# Antibody substitutions against a Paracoccaceae sulfurtransferase

The target is a sulfurtransferase from a Paracoccaceae bacterium.

Target sequence: MGNASGFCVTEALPQEAWSELSSRQSACLVDVRTKEEWTFVGVPNLESLGKKVIFVEWQEYPRMSYNPSFVDRLMEEIGEQPVDDLYFICRSGVRSMEAAHVVSSHLSSLGKKIRCVNVAEGFEGTLNMEKHRGGHSGWKARNLAWYQY

Starting Fv, with heavy (HC) and light (LC) chains each numbered sequentially: VH: EVQLQESGPSLVKPSQTLSLTCSVTGDPIRLLDISWIRKFPGNKLEYMGYIDDDGDTSYHPSLKSRISITRDTSKNQHYLQLSSVTTEDTATYYCANSYLDYWGEGTLVTVSA VL: DIVLTQSPATLSVTPGDSVSLSCRASQSIIVLLHWYQQKSHESPRLLIKYASFSVSGIPSRFSGSGSGTDFTLSINSVETEDFGMYFCQQNYSTSQTFGGGTKLEIK

All structures and binding effects described here are computed, not measured.

## 1. LC Thr94→Lys

In the starting design, our first reference, LC Thr94 of CDR-L3 has no stable contact with the target. With lysine, predicted affinity rises, and this variant becomes the reference. The longer side chain grazes target Arg63 and Met64, while LC Leu32 loses its packing on target Trp58. These contacts do not readily explain the gain.

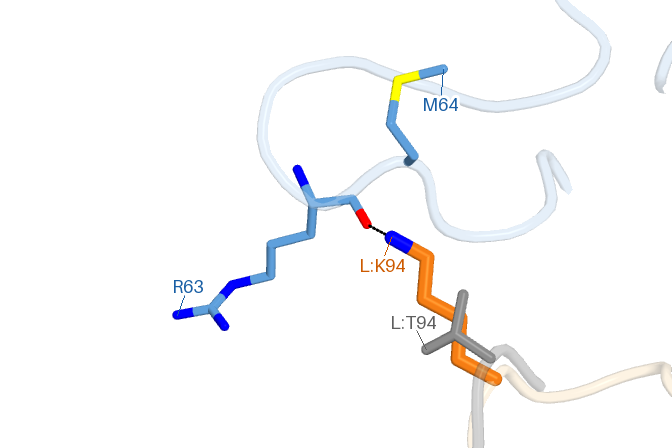
LC Thr94→Lys beside target Arg63 and Met64, with the old side chain gray, the new one orange and target residues blue. These views use one predicted model apiece and draw its polar contacts as dashes; the discussion ignores those that don't recur across predictions.

## 2. HC Tyr99→Gly, LC Ile30→Val and LC Phe53→Ile

HC Tyr99 (CDR-H3) packs on target Met97, LC Ile30 (CDR-L1) brushes target Val102, and LC Phe53 (CDR-L2) rests against target Val9, His101 and Ser104. The variant is far inferior by the score. It cannot be placed reliably on the target. Removing two aromatic rings probably costs much packing, but no single substitution can be blamed.

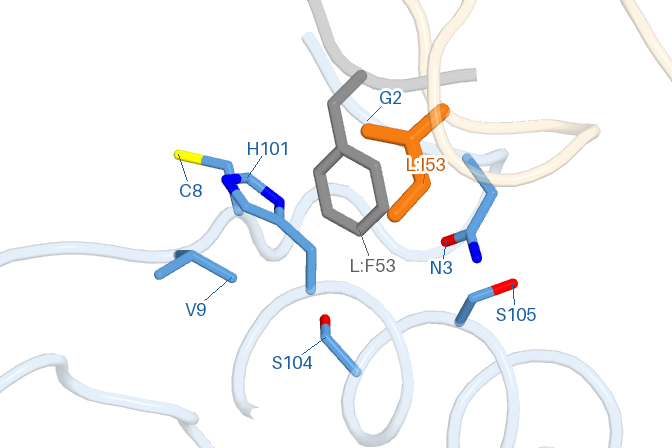
LC Phe53→Ile with target residues including Val9, His101 and Ser104.

## 3. LC Tyr50→Gly

LC Tyr50, in CDR-L2, lies against Glu98 and His101 on a target helix. Predicted affinity falls sharply, and the reference stands. No dependable binding pose emerges, suggesting that the ring is an anchor that glycine, with no side chain, cannot replace.

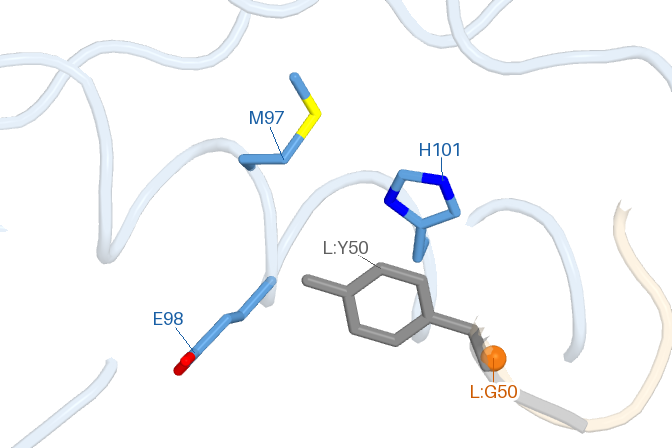
LC Tyr50→Gly, laid onto the reference pose, with target Met97, Glu98 and His101.

## 4. LC Tyr92→Phe

LC Tyr92, in CDR-L3, packs against Tyr66 in a target loop. The variant is superior by the score and takes over as the reference. Phenylalanine keeps the same contact, so the ring appears sufficient. Dropping the hydroxyl may spare the cost of stripping water from a polar group.

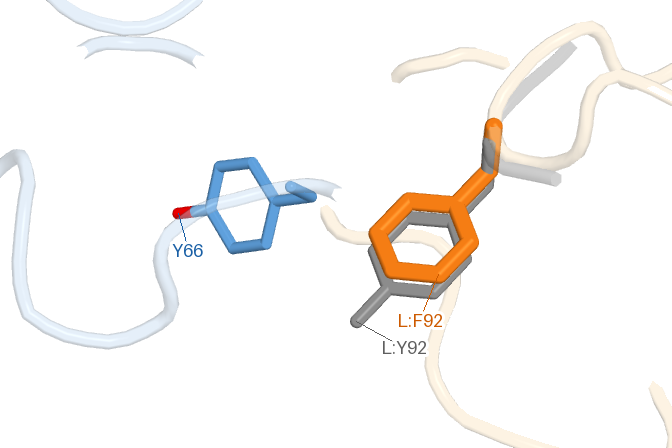
LC Tyr92→Phe next to target Tyr66.

## 5. HC Leu32→Pro, HC Ser98→Leu and HC Leu100→Arg

HC Leu32 (CDR-H1) packs on target Thr126, while HC Ser98 and Leu100 (CDR-H3) make no lasting target contact. Predicted affinity rises, and all three substitutions carry forward.

HC Arg100 forms a salt bridge with Glu11 on a target strand, and HC Tyr99 gains packing on target Val94. HC Pro32 lightly touches target Val94 and Thr126, and HC Leu98 still has no steady partner. The charge pair is a plausible contributor, but this variant cannot apportion the credit.

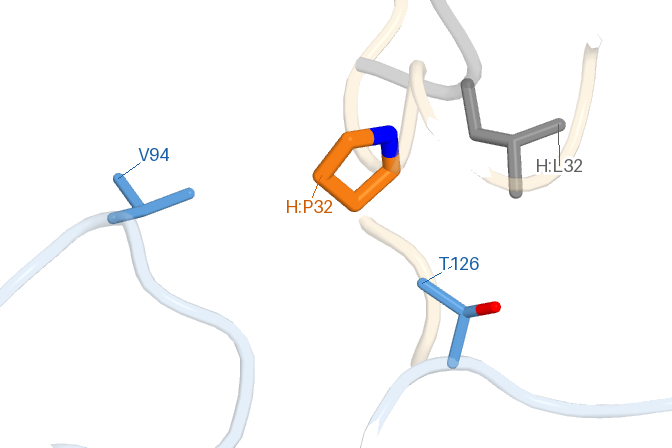
HC Leu32→Pro near target Val94 and Thr126.

## 6. LC Ser52→Asp

LC Ser52, in CDR-L2, skims Gly2 and Asn3 near the target's N-terminus. Aspartate brings a steep fall in predicted affinity and is discarded. It packs on target Asn3, but neighboring LC Phe53 loses contact with target Ser104. A carboxylate with no positive partner may be costly here, and may also unsettle the adjacent ring.

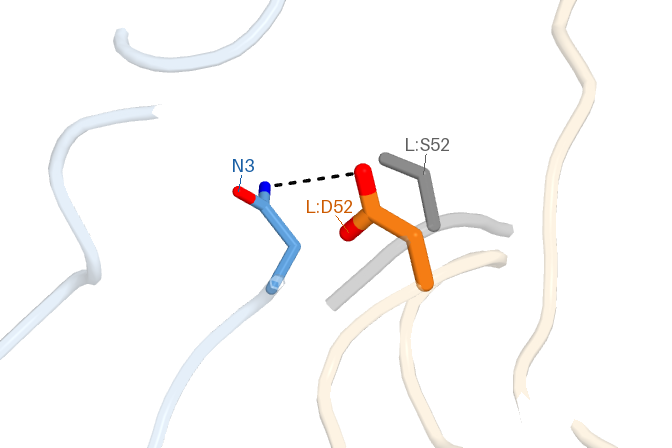
LC Ser52→Asp beside target Asn3.

## 7. LC Phe53→Gly

In the reference, LC Phe53 spans target Asn3, Cys8, His101 and Ser104, linking the N-terminal stretch to the helix. By the score, the glycine variant is greatly inferior. The position loses steady contact and the pose shifts. HC Ile29 leaves target His136, and HC Arg100 loses its salt bridge with target Glu11. The ring therefore seems to help orient the whole antibody.

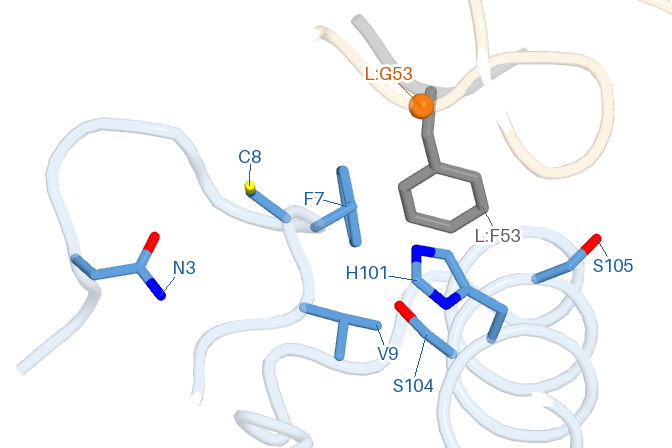
LC Phe53→Gly with target residues including Asn3, Cys8, His101 and Ser104.

## 8. HC Tyr99→Val

HC Tyr99 packs on target Val94 and Met97 and hydrogen-bonds to the backbone of target Gly93. Predicted affinity falls with valine, so tyrosine stays. Valine holds no stable contact. Although hydrophobic, it is probably too short to reach this patch, and its side chain cannot form a hydrogen bond.

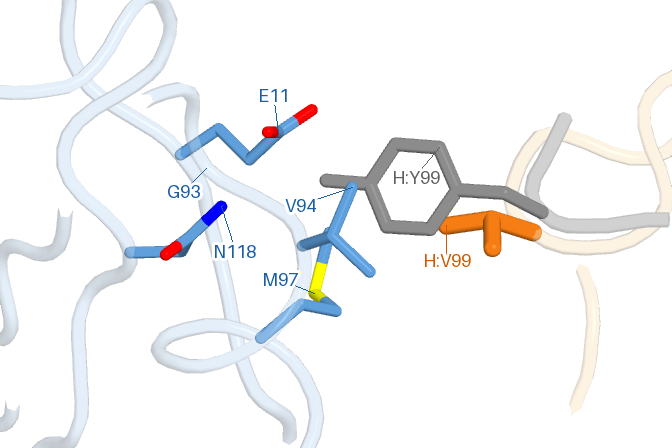
HC Tyr99→Val with target residues including Gly93, Val94 and Met97.

## 9. LC Ser54→Leu

LC Ser54, in CDR-L2, hydrogen-bonds to the backbone of target Gly2, partly through its own backbone. This variant is inferior by the score and is dropped. Leucine only brushes target Asn3, and the bonds to Gly2 disappear. LC Lys49 gains packing on target His101 and LC Lys94 bonds to the backbone of target Arg63, apparently without compensating. A small polar residue likely lets the two backbones meet.

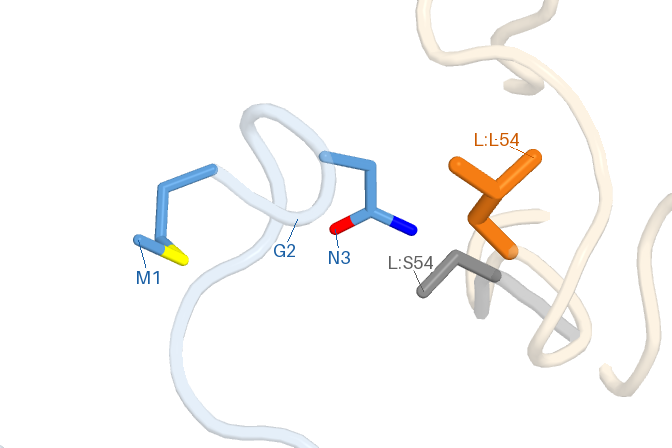
LC Ser54→Leu near target Met1, Gly2 and Asn3.

## 10. LC Lys94→Arg

LC Lys94 makes only glancing contact with target Arg63. Predicted affinity is essentially unchanged, and the reference keeps lysine. Arginine touches the same residue just as lightly, while HC Ile29 loses its packing on target His136. The two long, basic side chains seem interchangeable at this edge of the interface.

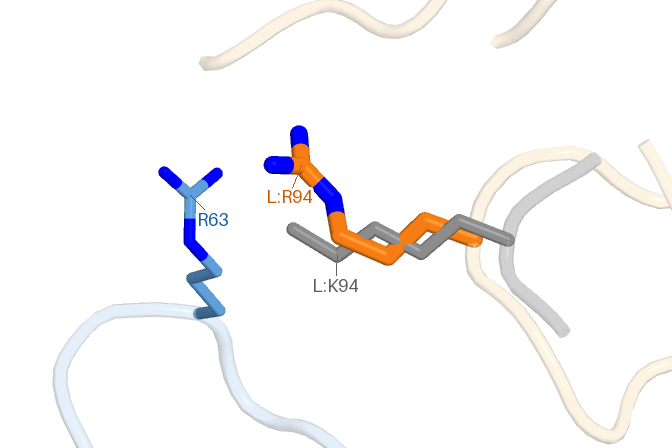
LC Lys94→Arg beside target Arg63.

## 11. HC Asp53→Glu

HC Asp53, in CDR-H2, forms salt bridges with target loop residues Arg91 and Arg133. The score places the variant below the reference, which stays. Glutamate preserves the bridges and adds a hydrogen bond to target Ser92, but HC Ile29 comes away from target His136. The extra methylene may fit less comfortably, though the contacts give no clear answer.

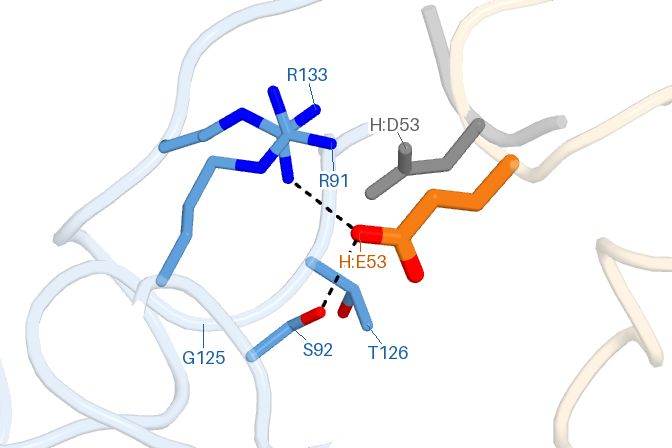
HC Asp53→Glu with target residues including Arg91, Ser92 and Arg133.

## 12. LC Phe53→Ser

Serine replaces the ring that rests on target Asn3, Cys8, His101 and Ser104. Predicted affinity falls, and phenylalanine is retained. Serine hydrogen-bonds to target His101, which may be why it does less harm than glycine. That bond seems a poor exchange for broad aromatic packing.

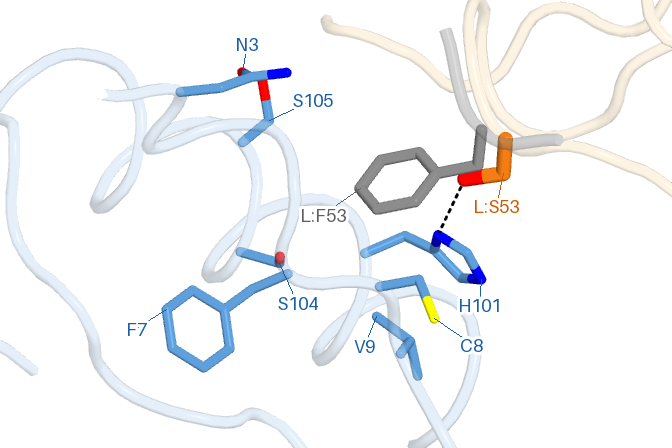
LC Phe53→Ser with target residues including Asn3, Cys8, His101 and Ser104.

## 13. LC Val31→Ile

LC Val31, in CDR-L1, packs on Val102 and Ser105 of the target helix. Isoleucine proves superior by the score and enters the reference. It keeps target Val102 and trades Ser105 for His101, while HC Asp53 loses its salt bridge with target Arg91. The added carbon probably fits the helix surface more closely while preserving valine's branched shape.

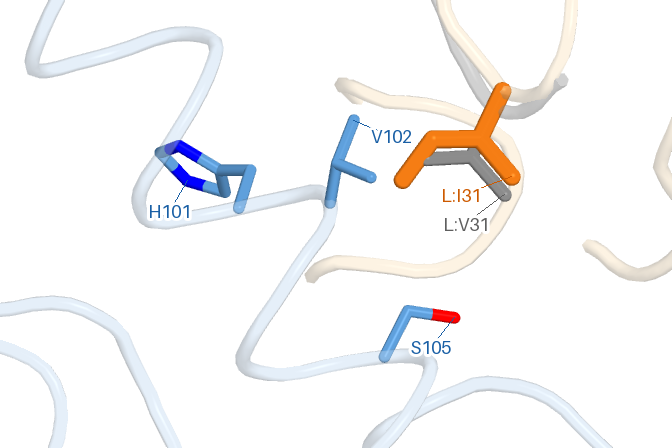
LC Val31→Ile against target His101, Val102 and Ser105.

## 14. HC Arg30→Leu

HC Arg30, in CDR-H1, has no persistent target contact. The variant is about level with the reference by the score, so arginine remains. Leucine finds no partner either, which likely explains why removing a charge matters so little.

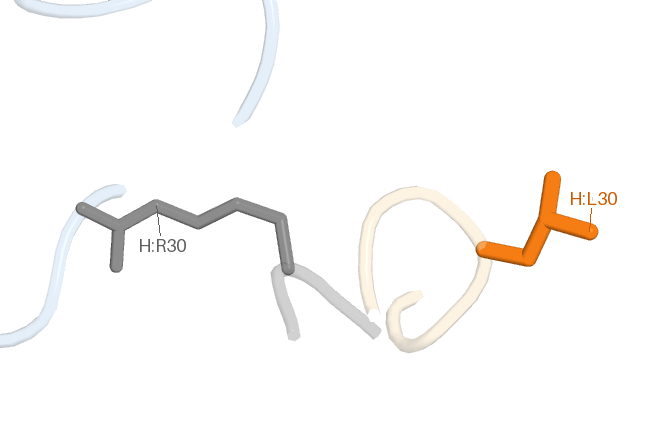
HC Arg30→Leu, with the reference laid onto the variant's pose and no target residue close enough to draw.

## 15. HC Arg100→Tyr, LC Ser52→Thr and LC Phe53→Gln

HC Arg100 pairs with target Glu11, LC Ser52 grazes target Asn3, and LC Phe53 packs on target Asn3, His101, Ser104 and Ser105. Predicted affinity falls a long way, and none of the substitutions is kept.

Neither HC Tyr100 nor LC Thr52 holds a steady contact. LC Gln53 packs on target His101 and hydrogen-bonds to it and to the backbone of target Val9. Losing both the salt bridge and the ring may outweigh these bonds, but the effects cannot be separated.

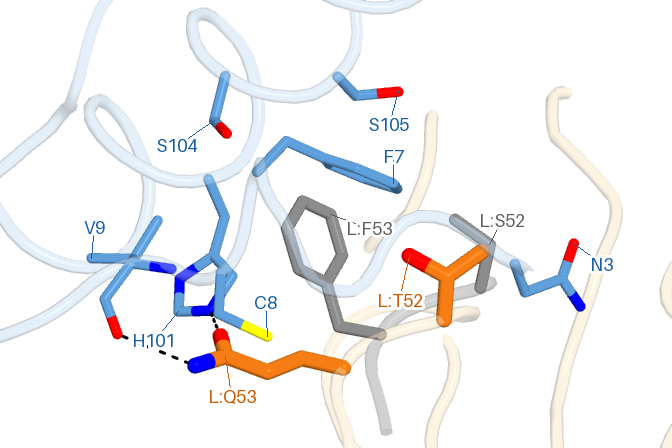
LC Phe53→Gln and LC Ser52→Thr with target residues including Asn3, Val9 and His101.

## 16. HC Asp53→Pro

In the current reference, HC Asp53 only lightly touches target Ser92, Thr126, Leu127 and Arg133. Proline is inferior by the score and is not adopted. It just reaches target Leu127, on which HC Asp54 now packs, and LC Phe53 loses target Asn3. Proline removes a negative charge near the target's arginines and may distort CDR-H2. Since glutamate also fares worse, both charge and shape probably matter.

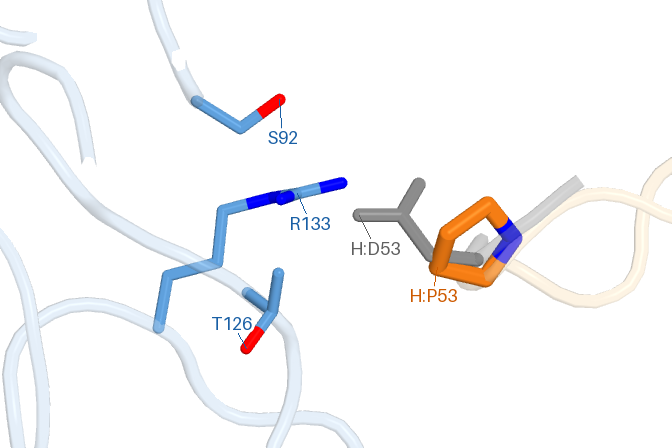
HC Asp53→Pro near target Ser92, Thr126 and Arg133.

## The resulting design

Variant 13 is the best overall, far superior to the start by the score and with a confidently predicted interface. It carries HC Leu32→Pro, Ser98→Leu and Leu100→Arg, together with LC Val31→Ile, Tyr92→Phe and Thr94→Lys.

Final sequence: VH: EVQLQESGPSLVKPSQTLSLTCSVTGDPIRLPDISWIRKFPGNKLEYMGYIDDDGDTSYHPSLKSRISITRDTSKNQHYLQLSSVTTEDTATYYCANLYRDYWGEGTLVTVSA VL: DIVLTQSPATLSVTPGDSVSLSCRASQSIIILLHWYQQKSHESPRLLIKYASFSVSGIPSRFSGSGSGTDFTLSINSVETEDFGMYFCQQNFSKSQTFGGGTKLEIK

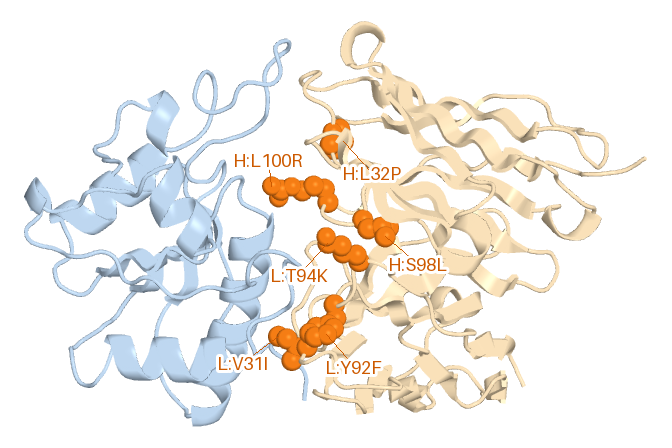
The final complex, with the target pale blue, the antibody pale orange and side chains that differ from the start as orange spheres.

## What this target wants from a binder

The predictions favor aromatic and branched hydrophobic side chains along the target helix from Val94 to Ser105. HC Tyr99 covers target Val94 and Met97, LC Tyr50 covers Glu98 and His101, and LC Phe53 connects His101 and Ser104 to the N-terminal stretch. Isoleucine at LC 31 is preferred over valine against target His101 and Val102, and phenylalanine at LC 92 over tyrosine against target Tyr66.

Around this core, the favored design matches charges: HC Asp54 pairs with target Arg91 and Arg133, and HC Arg100 with target Glu11, although neither residue is tested alone. Aspartate is preferred at HC 53, and serine at LC 52 and 54. Lysine and arginine serve about equally at LC 94, and HC 30 tolerates leucine.

The predictions argue against shrinking the anchoring rings, putting aspartate at LC 52 or leucine at LC 54, and lengthening or stiffening HC 53. In these models, a new hydrogen bond does not make up for lost aromatic packing.